The starting design was a nanobody (VHH) against the flagellar assembly factor FliW from Jonesia, possibly just one domain of it. It sat with CDR2 on a hydrophobic patch, while CDR1 and CDR3 made mostly polar contacts nearby.

Target sequence: MTIPHTLTFLAPLPGIGVMNEVTVEPLDDAGLLFAARDQSDRRLFLLDPAPYFQDYTPTLTGETLSELGTDTPDIYVIVTPGGEHSGPSANLLAPIAVNPVSHAALQVILADEWPVRAPLTAA

Starting nanobody: EVQLVESGGGQVETGGSLRLSCQASGSISDLDNVAWFRQRPGKEREFVATITIELRYLTYGSSVKGRFTISRDNAKSTVYLQMNSLKPEDTAVYYCYAQEGTVKSWGQGTQVTVSS

A model of the two together, with the target as the first chain:
């Protein structure tokens, strides 16, 4: 799974706000962890969750797939820093769905129960 | 663009240890990640280890995992590579690398030689 170098967010991200277009750069050698920045230099960390969370099976609504323009989106998750005694965590409840052809992106809050702060350990 | 200065290279016997330092101009807290790469004789530059600064997330190349440890000291604007259980195949020039957005910076490299 290869993330586009640029993503266009179709709607504000819940809790984060409007980011519109972001530039994406890989941060690790395996190409699984990314920094995404908008024009204001606000930064999100994105992760390909498949190698880290093999049981993660997000289900998107037909409405979301229609808005995104694909029925085969690529899924990424936001990673946030930990505190002094905790490591980083991934938000599995609210993934970023990406149309790999158009580079459109949406953050979706899933209906199923997934952890908001799943621990991210080295792969 | 950040300036990076590596130090701590040298010659060491098989099984020995060495610690490399990479001092950055300015604060490393502004960087996305700092990494070590190496170039063994006759080979292309290869990944060794990285730390994503804000996340404190560490990853390692498979050939060094378990033997090498990357760490940082923000007060000294320095990232370290602790190399233990060194092998002759670890002989290489080791380069420090830093990334801030699309801006990528490389140090000049430091030679590590592991003798039999």
């Amino acid at each position: 799974m290869t993330i586009p170098h640029t993503l266009t967010f179709l709607a504000p991200l819940p809790g984060i706000g409007v980011m519109n277009e972001v530039t994406v750069e890989p941060l690790d050698d395996a190409g699984l962890l990314f920094a995404a920045r908008d024009q204001s230099d606000r930064r999100l960390f994105l992760l390909d969750p498949a190698p880290y969370f093999q049981d993660y099976t997000p289900t998107l609504t037909g409405e979301t797939l229609s808005e995104l323009g694909t029925d085969t989106p690529d899924i990424y998750v936001i990673v946030t820093p930990g505190g002094e005694h905790s490591g980083p965590s991934a938000n599995l409840l609210a993934p970023i769905a990406v149309n790999p052809v158009s580079h459109a992106a949406l953050q979706v809050i899933l209906a199923d129960e997934w952890p908001v702060r799943a621990p991210l350990t080295a792969a | 663009e950040v300036q990076l200065v590596e130090s701590g290279g040298g010659q060491v016997e098989t099984g020995g240890s060495l610690r490399l330092s990479c001092q950055a101009s300015g604060s490393i807290s502004d960087l996305d990640n700092v990494a070590w790469f190496r170039q063994r004789p006759g080979k292309e530059r290869e990944f060794v280890a990285t730390i994503t600064i804000e996340l404190r997330y560490l990853t390692y190349g498979s050939s060094v995992k378990g033997r090498f440890t990357i760490s940082r000291d923000n007060a000294k604007s320095t990232v370290y590579l602790q190399m233990n259980s060194l092998k002759p195949e670890d002989t290489a020039v080791y380069y420090c690398y830093a990334q801030e957005g699309t801006v990528k910076s490389w140090g000049q490299g430091t030679q590590v030689t592991v003798s039999s």

Nothing was tested at the bench, so every structure and binding effect here is a prediction. Numbering runs sequentially along each chain, without an antibody scheme.

The binder's Leu55 and Tyr57 covered the patch around the target's Leu33, Phe45 and Pro88. Its Asp32 paired with the target's Arg37 and Arg43, its Glu54 with Arg43, and its Lys104 with Glu25. This design served as the current lead until a mutant beat it.

Introducing Leu55Val gave much looser predicted binding. In CDR2, the leucine had packed against the target's Leu33, Phe45, Val79, Thr80, Pro81 and Pro88, whereas the mutant could not be placed with confidence. Valine is shorter and branches earlier, so it probably could not fill that pocket.

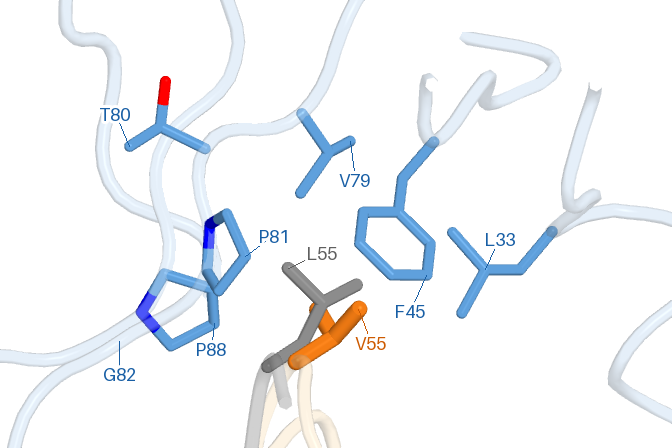
Leu55Val near the target's Leu33, Phe45 and Pro81, with the old side chain gray, the new one orange and target residues blue. These views use one predicted model apiece and draw its polar contacts as dashes; the text follows the consensus of the predictions, so the two can differ.

With Tyr57Gly, also in CDR2, the computed outcome was a steep decline. The tyrosine had rested on the target's Leu33, Tyr52, Pro88, Leu120 and Ala122, hydrogen bonding to Tyr52 and the Thr121 backbone. Glycine offers no side chain for either job, and no reliable pose emerged.

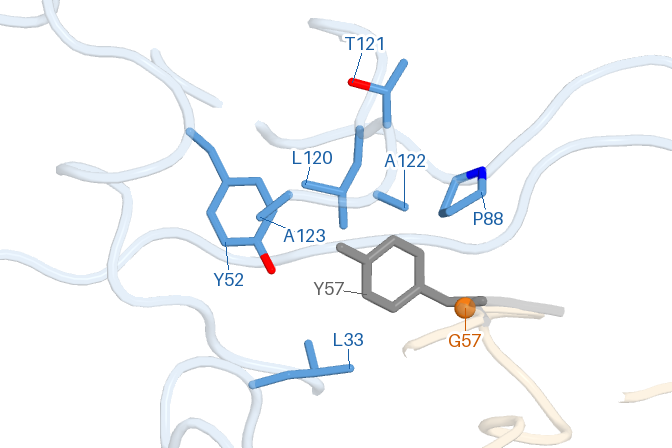
Tyr57Gly laid onto the earlier design's pose, with the target's Leu33, Tyr52 and Leu120.

Tyr57Leu greatly weakened modelled binding and left the pose uncertain. Leucine is hydrophobic but lacks the flat ring and the hydroxyl, which suggests that greasiness alone was not enough here.

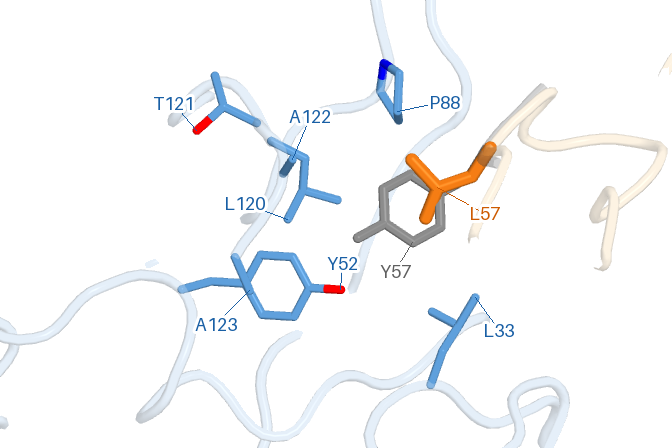
Tyr57Leu beside the target's Tyr52, Pro88 and Leu120.

Arg56Tyr yielded a binder expected to grip far less firmly than the current lead. This CDR2 arginine had only grazed the target's Gly83 and Glu84, and the mutant had no trustworthy placement. Such light contacts do not explain so large a loss.

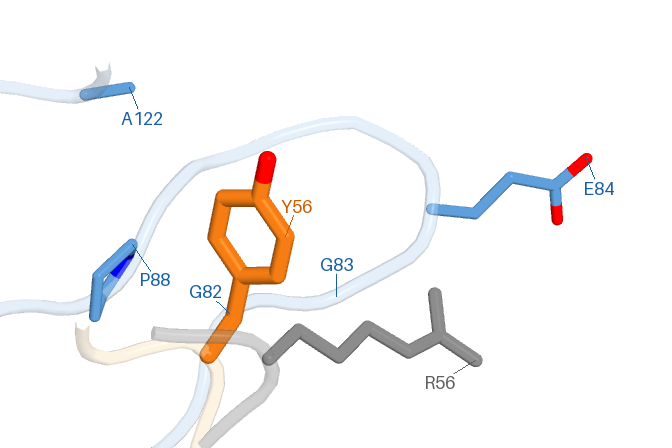
Arg56Tyr near the target's Gly83 and Glu84.

The Leu55Met mutant lost a great deal of predicted affinity, and the model could not settle on a pose. Methionine is about as large as leucine but unbranched and more flexible, so the pocket around the target's Phe45 seemed to require shape as well as bulk.

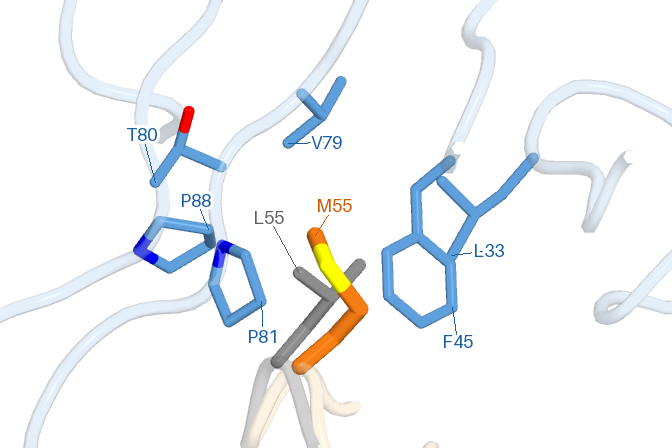
Leu55Met among the target's Leu33, Phe45, Val79 and Pro88.

For Lys104Trp, in CDR3, computed binding deteriorated sharply. The lysine had formed a salt bridge with the target's Glu25, which a bulky, neutral ring cannot do. With no dependable pose, it was unclear whether charge or size mattered more.

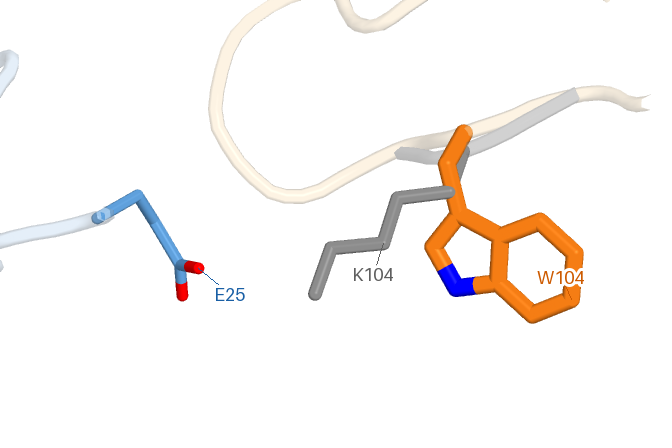
Lys104Trp laid onto the earlier design's pose, with the target's Glu25.

Putting in Lys104Arg made modelled binding far looser. Arginine kept the salt bridge to the target's Glu25, while the binder's Tyr57 lost its packing on the target's Ala122. That hardly accounts for the size of the drop, but positive charge alone was apparently insufficient.

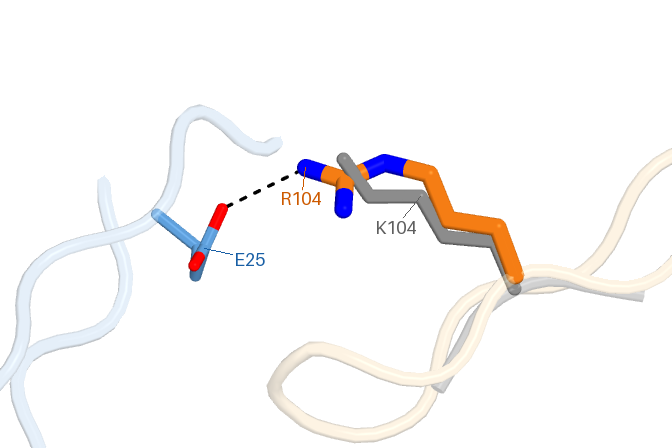
Lys104Arg next to the target's Glu25.

The predicted result of Gly101Glu was a large decline. This CDR3 glycine had just brushed the target's Glu25 and Arg37, and the mutant's placement was unreliable. There may have been little room for a side chain, or little tolerance for another acid near the target's Glu25 and Asp41.

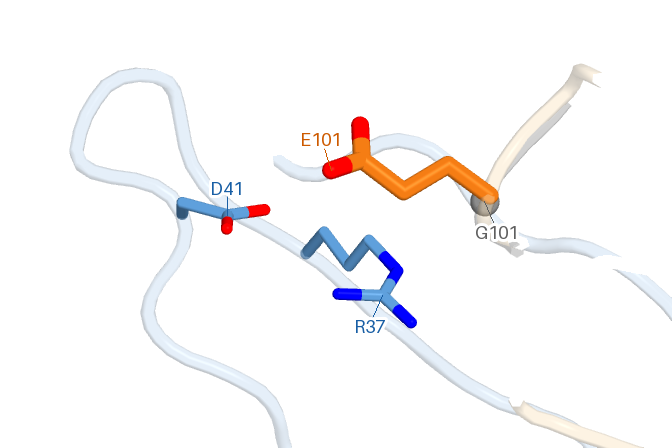
Gly101Glu with the target's Arg37 and Asp41.

Thr102Ser, in CDR3, strengthened computed binding and became the current lead. Threonine had packed against the target's Glu25, while serine made only glancing contact. Shedding a methyl group may have eased the fit beside that acid, though the contacts gave no clear reason.

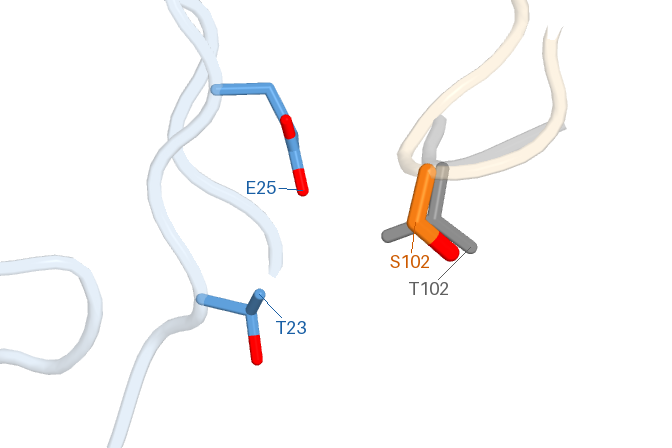
Thr102Ser near the target's Thr23 and Glu25.

Thr52Ile produced a binder predicted to hold more firmly than the current lead, and it was carried forward alongside Ser102. The CDR2 threonine had touched the target's Leu33, and isoleucine reached Leu27 as well. Replacing a hydroxyl with hydrocarbon while keeping the branch next to the backbone plausibly suited this nonpolar surface.

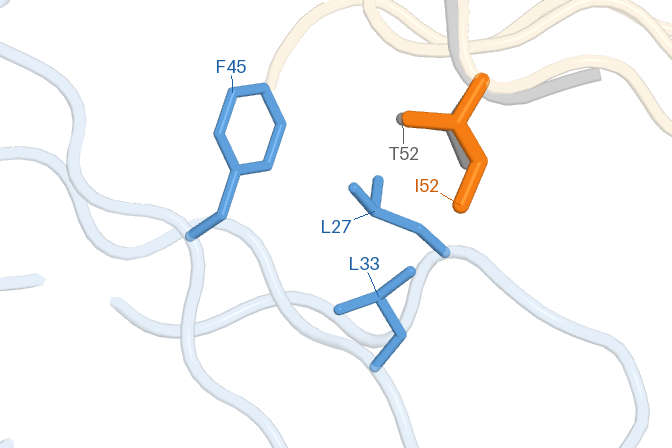
Thr52Ile with the target's Leu27, Leu33 and Phe45.

The Gly101Asp mutant lost modelled affinity. Where glycine had made little contact, aspartate packed against the target's Arg37 and formed a salt bridge with it. However, it also sat near the target's like-charged Asp41, and the binder's Lys104 lost its bridge to Glu25. Those costs seem to have outweighed the new pairing.

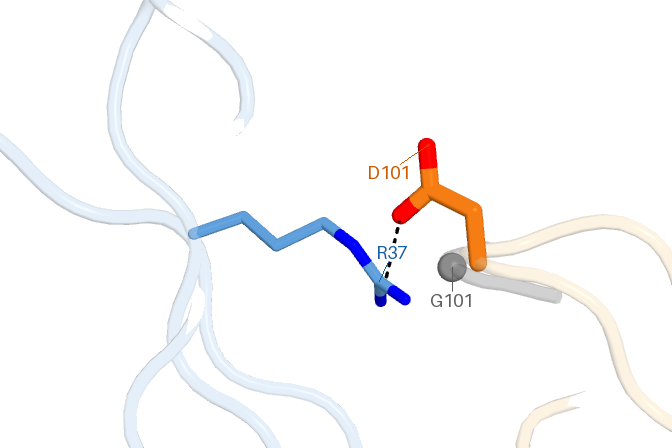
Gly101Asp beside the target's Arg37.

With Leu55Ser, expected binding deteriorated badly and no convincing pose was found. In the current lead, the leucine still lay against the target's Leu33, Phe45, Val79, Pro81 and Pro88. A small, polar serine would presumably leave that hydrophobic pocket mostly empty.

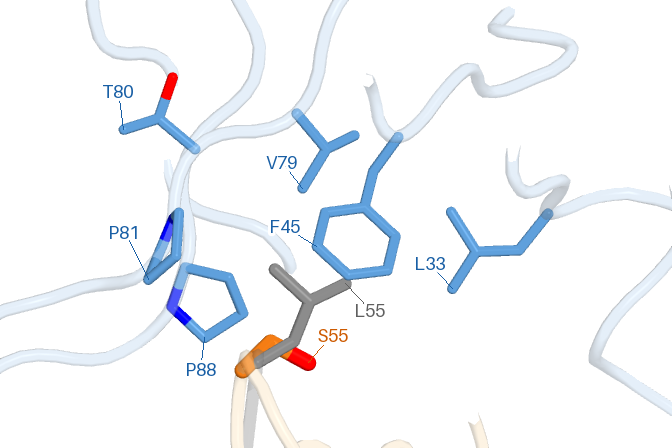
Leu55Ser laid onto the earlier design's pose, with the target's Leu33, Phe45 and Val79.

Introducing Ile52Leu led to much looser computed binding. Leucine still touched the target's Leu27 and Leu33, and the binder's Tyr57 gained packing on the target's Tyr52. But the binder's Leu55 came away from Leu33, Val79 and Pro88. Threonine and isoleucine both branch at the beta carbon, and moving the branch outward probably unseated this neighbor.

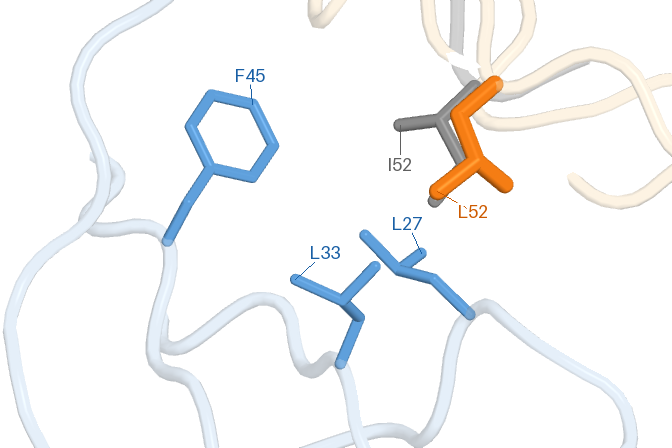
Ile52Leu with the target's Leu27, Leu33 and Phe45.

For Asp32Gly, in CDR1, the prediction was a severe decline, with the pose left in doubt. The aspartate had packed on the target's Leu27 and formed salt bridges with Arg37 and Arg43. Glycine likely removed an electrostatic anchor and may also have loosened the loop.

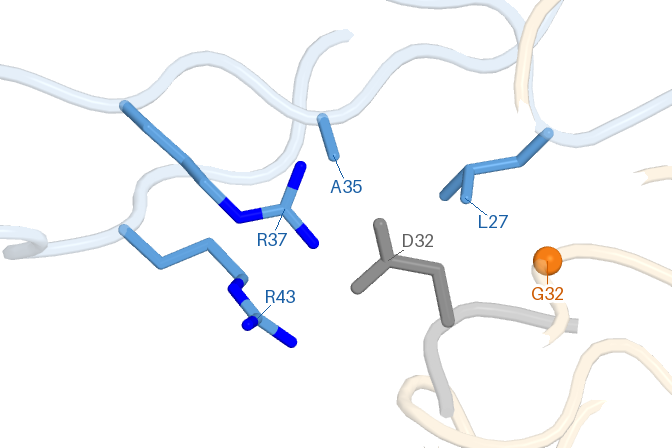
Asp32Gly near the target's Leu27, Arg37 and Arg43.

Leu55Pro weakened predicted binding drastically, and the mutant had no credible pose. Proline's ring folds back onto the backbone, so it probably could not reach the target's Phe45 and Val79 as leucine had, and it may have distorted CDR2.

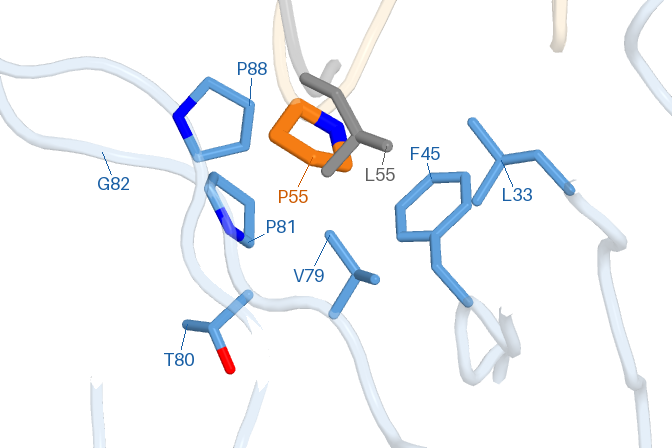
Leu55Pro laid onto the earlier design's pose, with the target's Phe45, Val79 and Pro81.

Glu100Arg, in CDR3, gave a binder expected to grip more firmly, and it became the current lead. Glutamate had only skimmed the target's Arg37. Arginine packed against that residue despite their like charges and formed a salt bridge with the target's Asp41. Elsewhere, the binder's Ile52 picked up the target's Phe45, and Ser102 packed on Glu25. The Asp41 pairing and the added packing presumably outweighed any repulsion.

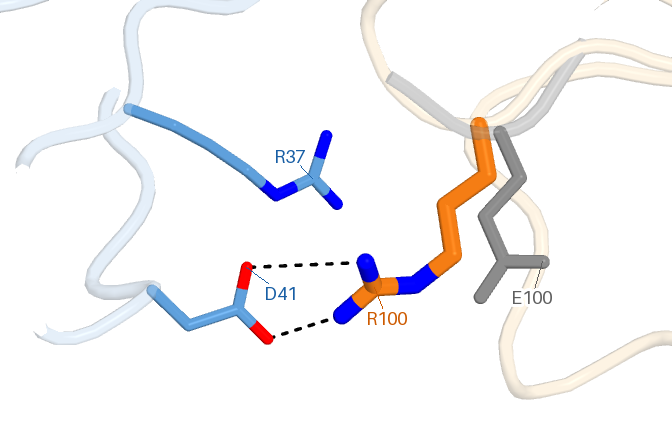
Glu100Arg with the target's Arg37 and Asp41.

The best design overall therefore carried Thr52Ile, Glu100Arg and Thr102Ser. It was predicted to bind far better than the start, with a confidently modelled interface.

Final nanobody: EVQLVESGGGQVETGGSLRLSCQASGSISDLDNVAWFRQRPGKEREFVATIIIELRYLTYGSSVKGRFTISRDNAKSTVYLQMNSLKPEDTAVYYCYAQRGSVKSWGQGTQVTVSS

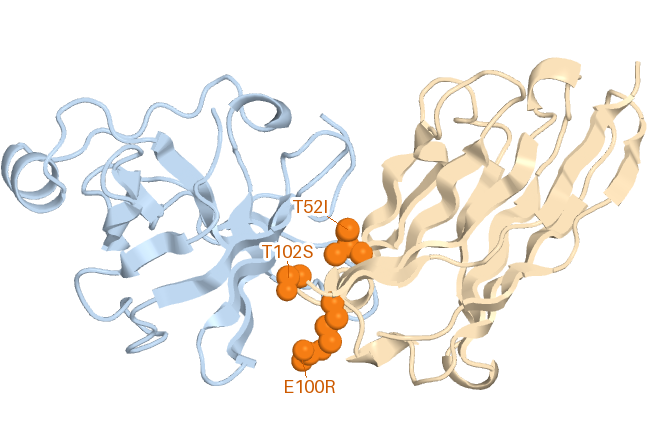
The whole final complex, with the target pale blue, the binder pale orange and the side chains that differ from the start as orange spheres.

For this target, the predictions favor a closely fitted hydrophobic CDR2. That means leucine at binder position 55 for the pocket around the target's Phe45, and tyrosine at 57 to cover Leu33, Pro88 and Leu120 while hydrogen bonding to Tyr52. Position 52 did best with the beta-branched, nonpolar isoleucine. Arginine was preferred over tyrosine at 56, and in the final model it hydrogen bonded to the target's Gly83 backbone.

Around that core, the predictions favor matched charges: the binder's Asp32 against the target's Arg37 and Arg43, Arg100 against Asp41, and Lys104 against Glu25, with a small serine at 102. The binder's Glu54 also paired with Arg43, but was never varied. The things to avoid are smaller or differently shaped side chains at 55 and 57, loss of the acid at 32, and acids in place of Gly101. Even conservative changes deserve caution, since Leu55Met, Ile52Leu and Lys104Arg all cost a great deal of predicted affinity.